Designing a minibinder for a DUF2283 protein

How does a small protein grip a surface where acidic side chains lie among hydrophobic ones? Charged groups give up favourable contact with water when buried, while nonpolar groups benefit from being covered. This site on the DUF2283 domain-containing protein from Priestia presents both, along its strands and loops.

The target sequence is: MISSFKHITYDTESKMAYIYLVDPLQHRVASTEELEQNEDIVLDLGENSPIVGIELEGKAAAKIADLPTYPKYKKVTSKDGSVNFLLQLSNQEIKREVQYPGIDAVTFLFADQECEEFVGISILESTWYCETHFLGGNS

The starting binder, 67 residues long, meets it through its first helix and fourth strand: NLEKKFLREVRAQVRQLAAEGMTEEDVYDFYKRDENGRVLFRFRAVVENGYAVVYDENGEAVYYLHL

Co-folded model of the target and the binder:
Amino acid sequence: MISSFKHITYDTESKMAYIYLVDPLQHRVASTEELEQNEDIVLDLGENSPIVGIELEGKAAAKIADLPTYPKYKKVTSKDGSVNFLLQLSNQEIKREVQYPGIDAVTFLFADQECEEFVGISILESTWYCETHFLGGNS
Amino acid sequence: NLEKKFLREVRAQVRQLAAEGMTEEDVYDFYKRDENGRVLFRFRAVVENGYAVVYDENGEAVYYLHL
């Protein structure tokens, strides 16, 4: 089933957030890995696919929980024509960007060099990460 | 630790099961075993009040997922 469910969720009882990067009915999680730079950020990795979802705990989850409204992606087009989908969870200045080794389509954004202040993600458009998922499919 | 990592994997599987359609008639048990087959950890996922809820062996709810 292709679902119109919320792609970004927060549960108040568990104090955990989840960000679906792809349709969960079309991509299964094969393994989970912590982001090296911040253990509150956990990557759900597909068997032969990139990151399919991101689980947030602690301070990282609080960034979702504390938002006054449901967060939305912005489409960012670079000079070379590449497109990123930007989820901005804070107005703080981005001071560090990190990626899980071997996966450069998803960038984790931090407001500090120590990667303690998670402030968003940037997702490179590709055959895996399409506009319809992030922006609702209107063209 | 090993329990935290296993629970993380359980949560990922429960999210998948919920997307596929969990009902109040469903009960899912997840076991982590050592190399001799001894159960190290068990988690149980059920549907209650519109949530998928994961319980540990002590009956404590350790995860809620709104359905």

Every structure and binding outcome here comes from a model, and none has been measured. Each candidate is built on the best design so far, called the reference, and compared with it.

How would predicted binding shift if the binder took on Y64R? It would probably strengthen. On the fourth strand, the tyrosine rests against target E13 and makes a backbone hydrogen bond to target S14. Arginine keeps only the E13 contact, and binder R11 loses its salt bridge to target E57. The contacts show no gain, though a positive charge plausibly suits this acidic loop. Y64R is carried forward.

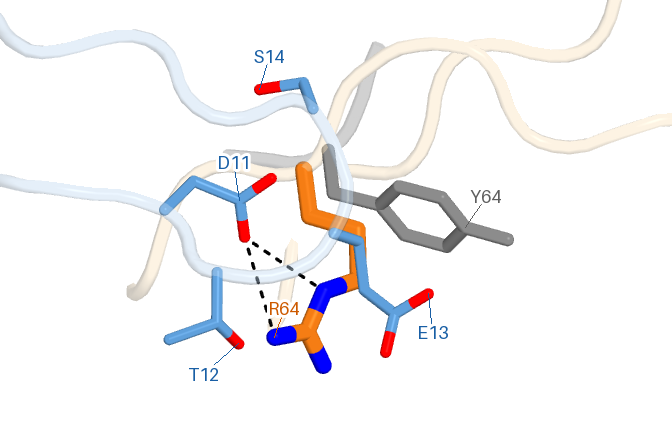
Y64R beside target D11, E13 and S14, with the old side chain gray, the new one orange and target residues blue. Only one of the repeated predictions is pictured each time, with dashes for its possible hydrogen bonds; the discussion ignores those that don't recur across predictions.

What verdict would you give R15Y/Q16K/A19V? Strongly unfavourable; predicted binding falls a long way. In the reference helix, R15 pairs with target D44 and E55, Q16 hydrogen-bonds to the backbone of target P24, and A19 touches that proline. The candidate cannot be placed reliably on the target. Losing the arginine's charge may matter, but three simultaneous substitutions leave the cause open.

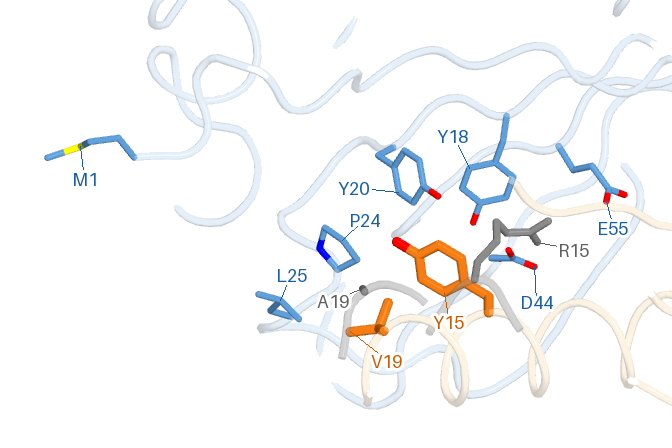
R15Y and A19V near target Y18, Y20, P24, D44 and E55.

Would L2E/Q16N/Y63Q be expected to bind better or worse than the reference? Better, by prediction. The shorter amide at binder position 16 trades a hydrogen bond to the backbone of target P24 for one to that of V29, and lies against target R28 and V29. Binder R15 exchanges its salt bridges for packing and a hydrogen bond with target Y20. Position 2 has no lasting contact and position 63 only grazes the target, before and after. N16 is a plausible contributor, though not isolated here, and all three are kept.

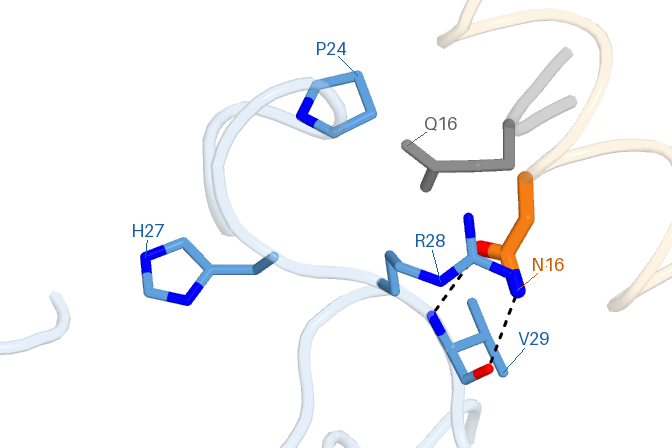
Q16N with target P24, H27, R28 and V29.

Is V62I predicted to enhance affinity, reduce it or leave it alone? It is predicted to reduce it sharply. This fourth-strand valine only brushes target S14 and M16, and isoleucine brushes S14 alone. Binder R64 loses its salt bridge to target D11, while binder R15 regains target E55 but stops packing against Y20. The extra carbon may shift how the strand sits, although such light contact hardly explains so large a loss.

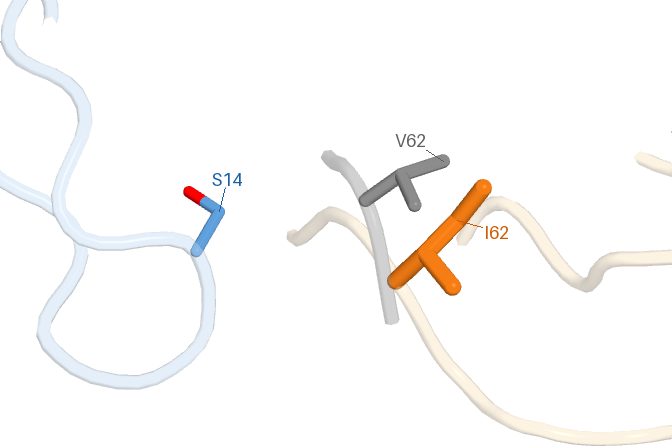
V62I next to target S14.

Does R8M/A19N make this a weaker binder in the model? No, a stronger one is predicted. Binder R8 forms salt bridges with target E34 and E57; methionine gives these up and lies across target T32, E33, E34 and V42. One helical turn away, binder K4 takes over the pairing with target E34 and the hydrogen bond to the E39 backbone. N19 touches target P24 as alanine did. Sharing packing and charge between two residues may help, and both substitutions join the reference.

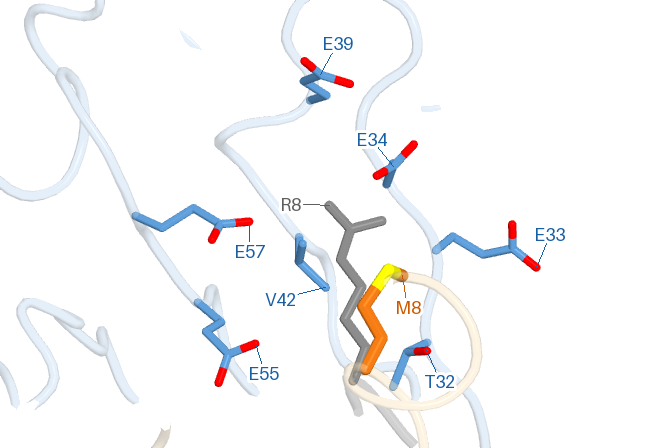
R8M among target T32, E33, E34, E39, V42 and E57.

Would M8Q/N16T/Q63Y likely compromise the binder's hold? Yes, the modelled hold loosens. Q8 hydrogen-bonds to target E34 and still touches V42, but no longer covers T32 and E33. T16 loses the bond to the target V29 backbone. Y63 gains contact with target M16, apparently too little to offset the changes along the helix.

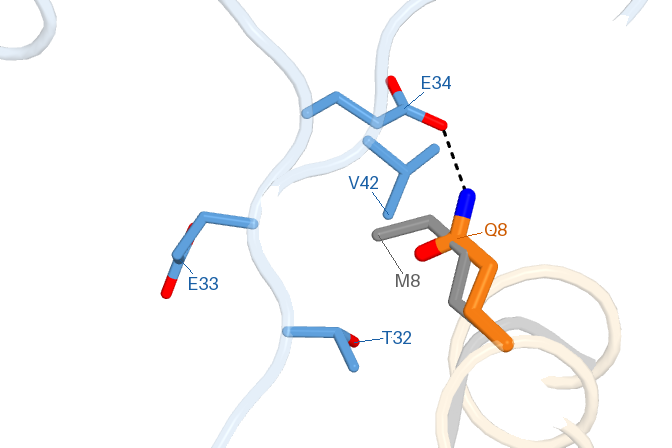
M8Q against target T32, E33, E34 and V42.

How would computed binding respond to R11Y/E20M? It would likely weaken greatly. In the reference, binder R11 lies against target M16, near acidic residues, and binder E20 pairs with target R28. No dependable bound arrangement emerges for the candidate. Both substitutions remove a charge that complements its surroundings, so either could be responsible.

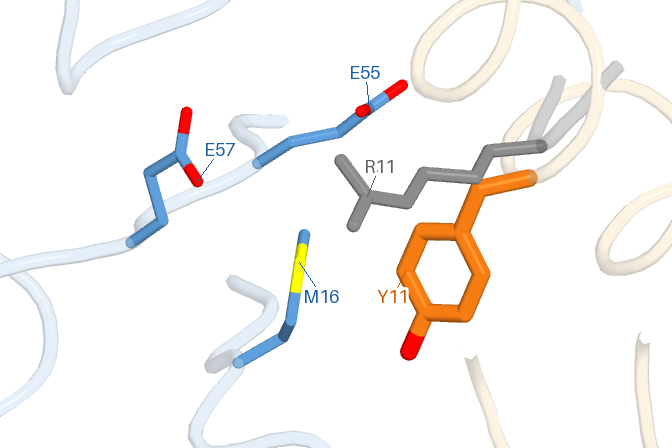
R11Y near target M16, E55 and E57.

What is your verdict on N16Q? Very unfavourable; predicted binding drops steeply. Glutamine still touches target R28 but loses both the packing against V29 and the hydrogen bond to its backbone. New salt bridges from binder R11 and R15 do not compensate. Since the two amides differ by just one methylene, this single reversal suggests that reach matters at position 16.

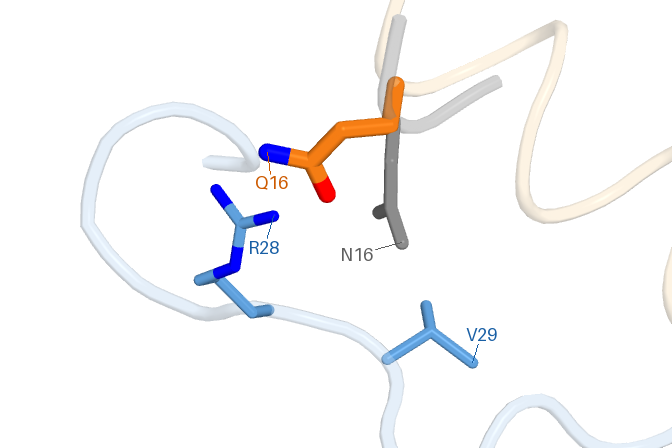
N16Q beside target R28 and V29.

Should M8L/R11Y/A12F bind better or worse than the reference in the model? Far worse is the prediction, with no trustworthy placement. In the reference, binder M8 spreads over the target strand around T32, R11 touches target M16, and little A12 sits against target V29. Phenylalanine could crowd that close approach, but its effect cannot be separated from the branching at position 8 or the lost charge at 11.

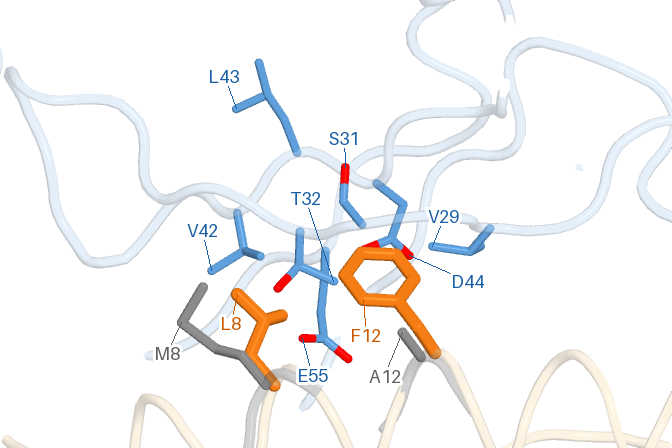
M8L and A12F laid onto the earlier design's pose, near target V29, S31, T32 and V42.

Would you class E20A as enhancing, reducing or neutral for predicted affinity? It is predicted to be affinity-reducing. The binder's glutamate forms a salt bridge with target R28, which alanine scarcely reaches. Binder R11 gains contacts with target E55 and E57, yet the design still slips. Even on a largely acidic site, a basic residue seems worth pairing.

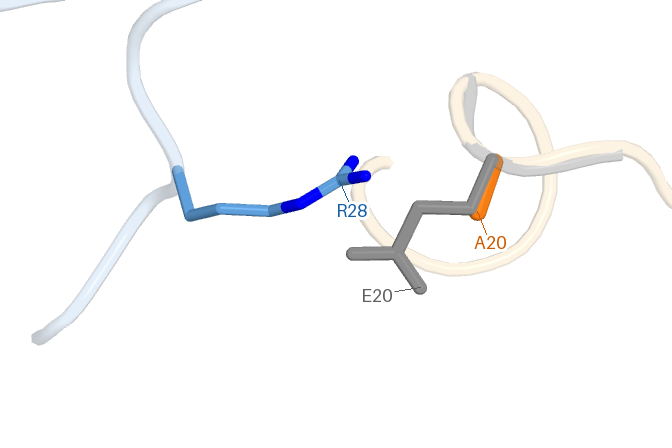
E20A opposite target R28.

Does R64S weaken the modelled binding? Yes, it is expected to be weaker. In the current reference, binder R64 lies against target D11 and E13 and forms salt bridges with both. Serine, short and uncharged, only skims them, which supports the value of a long cationic side chain here.

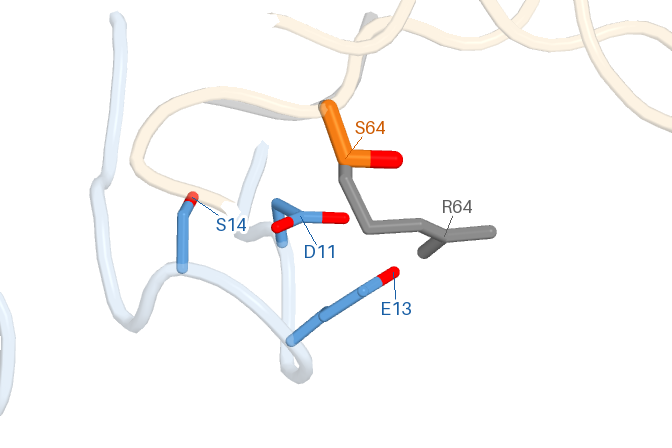
R64S with target D11, E13 and S14.

Is N16M/Q63E likely to compromise the hold on the target? Yes, severely in the prediction, and the binder finds no convincing position. Methionine lacks the amide with which N16 bonds to the target V29 backbone. Binder Q63 lightly touches target S14 and E55, so glutamate there may meet repulsion. Either change, or both, could account for the loss.

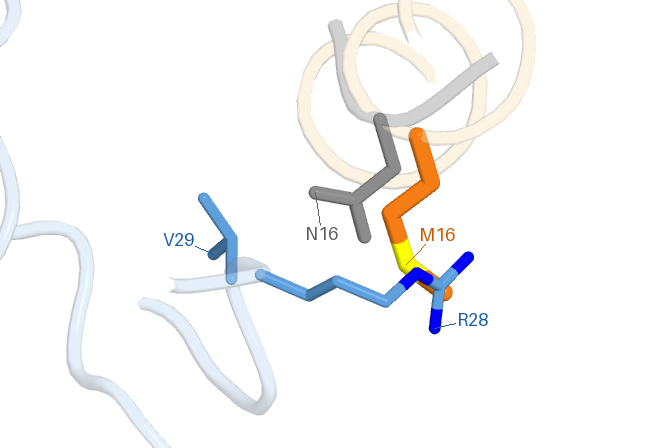
N16M laid onto the earlier design's pose, beside target R28 and V29.

Which way would predicted binding move with R15Y alone? It would likely weaken a great deal. Binder R15 rests against target Y18 and Y20 and hydrogen-bonds to Y20. Tyrosine touches both rings and adds target V29, but the hydrogen bond disappears, and binder M8 loses contact with target V42. Aromatic packing appears a poor replacement for a flexible, charged hydrogen-bond donor.

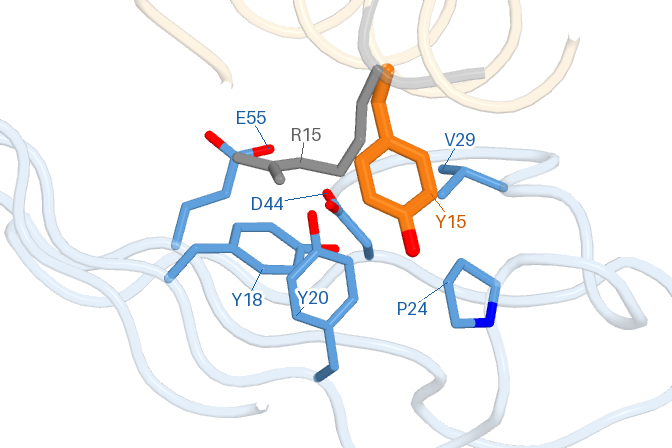
R15Y among target Y18, Y20, V29, D44 and E55.

How would you judge R15H? Strongly unfavourable; computed binding goes well down. Histidine also touches target Y18 and Y20 without the hydrogen bond. Both ring replacements thus keep the packing and fare badly, suggesting that arginine contributes through its bond to Y20, its positive charge near target D44 and E55, or both.

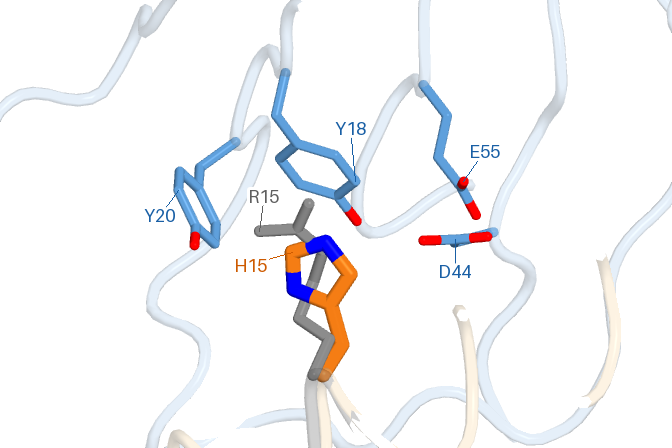
R15H among target Y18, Y20, D44 and E55.

Would you expect M8I/R11A/V62A to bind better or worse than the reference? Much worse, according to the model, which settles on no reliable complex. Isoleucine puts a branch where binder M8 extends across the target, and the alanines trim R11 and V62, both of which reach target M16, the valine only lightly. Lost packing and charge are plausible causes, with no single substitution identifiable as the culprit.

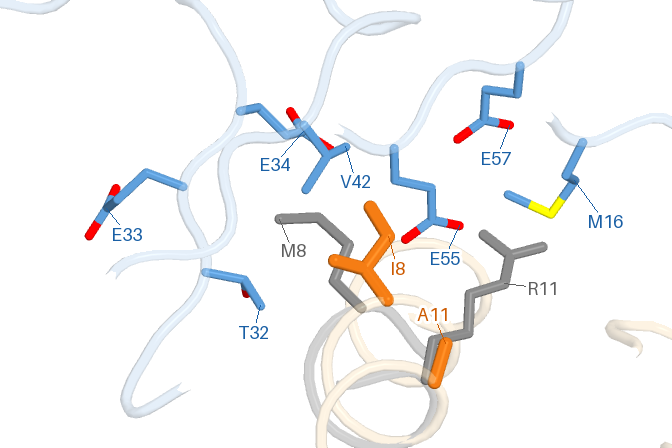
M8I and R11A near target M16, T32, E34, V42, E55 and E57.

Is K5R likely to enhance affinity, reduce it or be neutral? It is predicted to enhance it. In the reference, this lysine near the start of the helix has no persistent partner. Arginine leans on target T32, hydrogen-bonds to its backbone and forms a salt bridge with target E33. The charge is unchanged, so the benefit probably comes from the reach and multiple donors of the guanidinium group. K5R is carried forward.

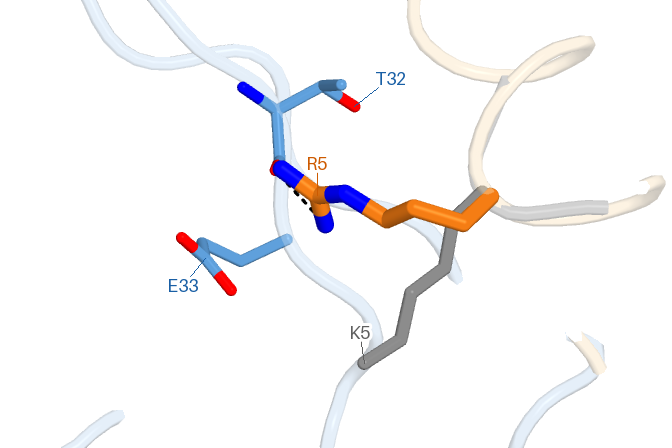
K5R beside target T32 and E33.

Does E9M/R64Q give a weaker binder in the model? Yes, predicted binding is weaker. Binder M9 settles against target S31 and T32, where glutamate made only glancing contact with T32, but binder R5 loses its packing and hydrogen bond there. Q64 hydrogen-bonds to target D11 while forfeiting the salt bridges to D11 and E13. Competition for T32 and the missing charge may both contribute.

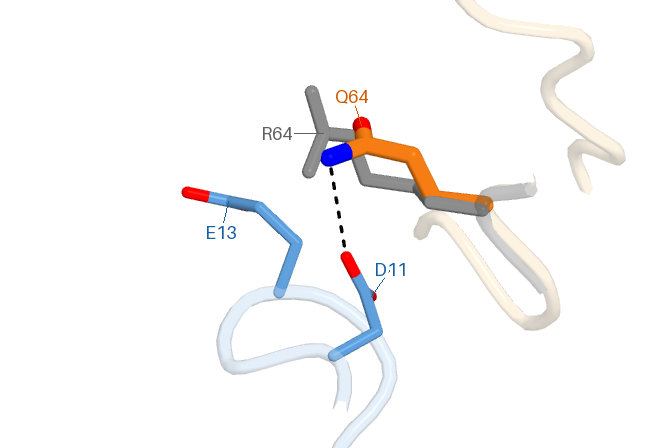
R64Q next to target D11 and E13.

Would N16E likely loosen the binder's grip? Yes, the predicted loss is large, and no credible bound position remains. Binder N16 hydrogen-bonds to the target V29 backbone. Glutamate might seem a match for neighbouring target R28, but it is longer and its carboxylate cannot donate a hydrogen bond. As with glutamine, a poor fit to the backbone is a reasonable inference.

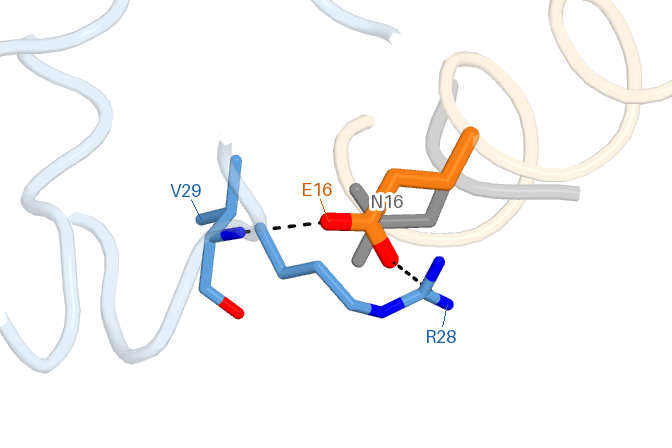
N16E beside target R28 and V29.

The best design carries L2E/K5R/R8M/Q16N/A19N/Y63Q/Y64R. It is predicted to bind far better than the start, with a confidently modelled interface, and its sequence is: NEEKRFLMEVRAQVRNLANEGMTEEDVYDFYKRDENGRVLFRFRAVVENGYAVVYDENGEAVQRLHL

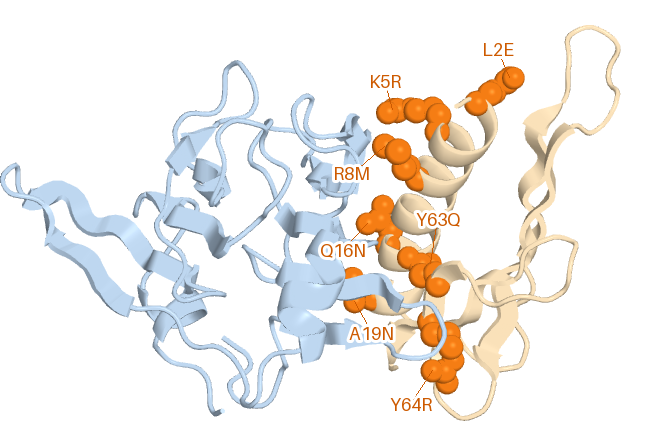
The whole final complex, with the target pale blue, the binder pale orange and side chains that differ from the start as orange spheres.

The predictions favour a binder whose first helix carries most of the interface. At one end, K4 pairs with target E34 and E57, R5 engages target T32 and E33, and flexible M8 covers the patch around target V42. In the middle, they favour arginine at 11 against target M16 and E55, a small residue at 12 against target V29, arginine at 15 by target Y18 and Y20, and asparagine at 16 for the V29 backbone. Farther along, binder N19 touches target P24 and an acid at 20 answers target R28, while arginine at 64 on the strand pairs with target D11 and E13.

Single substitutions support the choices at binder positions 5, 15, 16, 20 and 64, whereas those at 8, 11 and 12 rest on combined changes. The predictions argue against tyrosine or histidine at 15, longer side chains at 16, isoleucine at 62, and removing the charge at 20 or 64.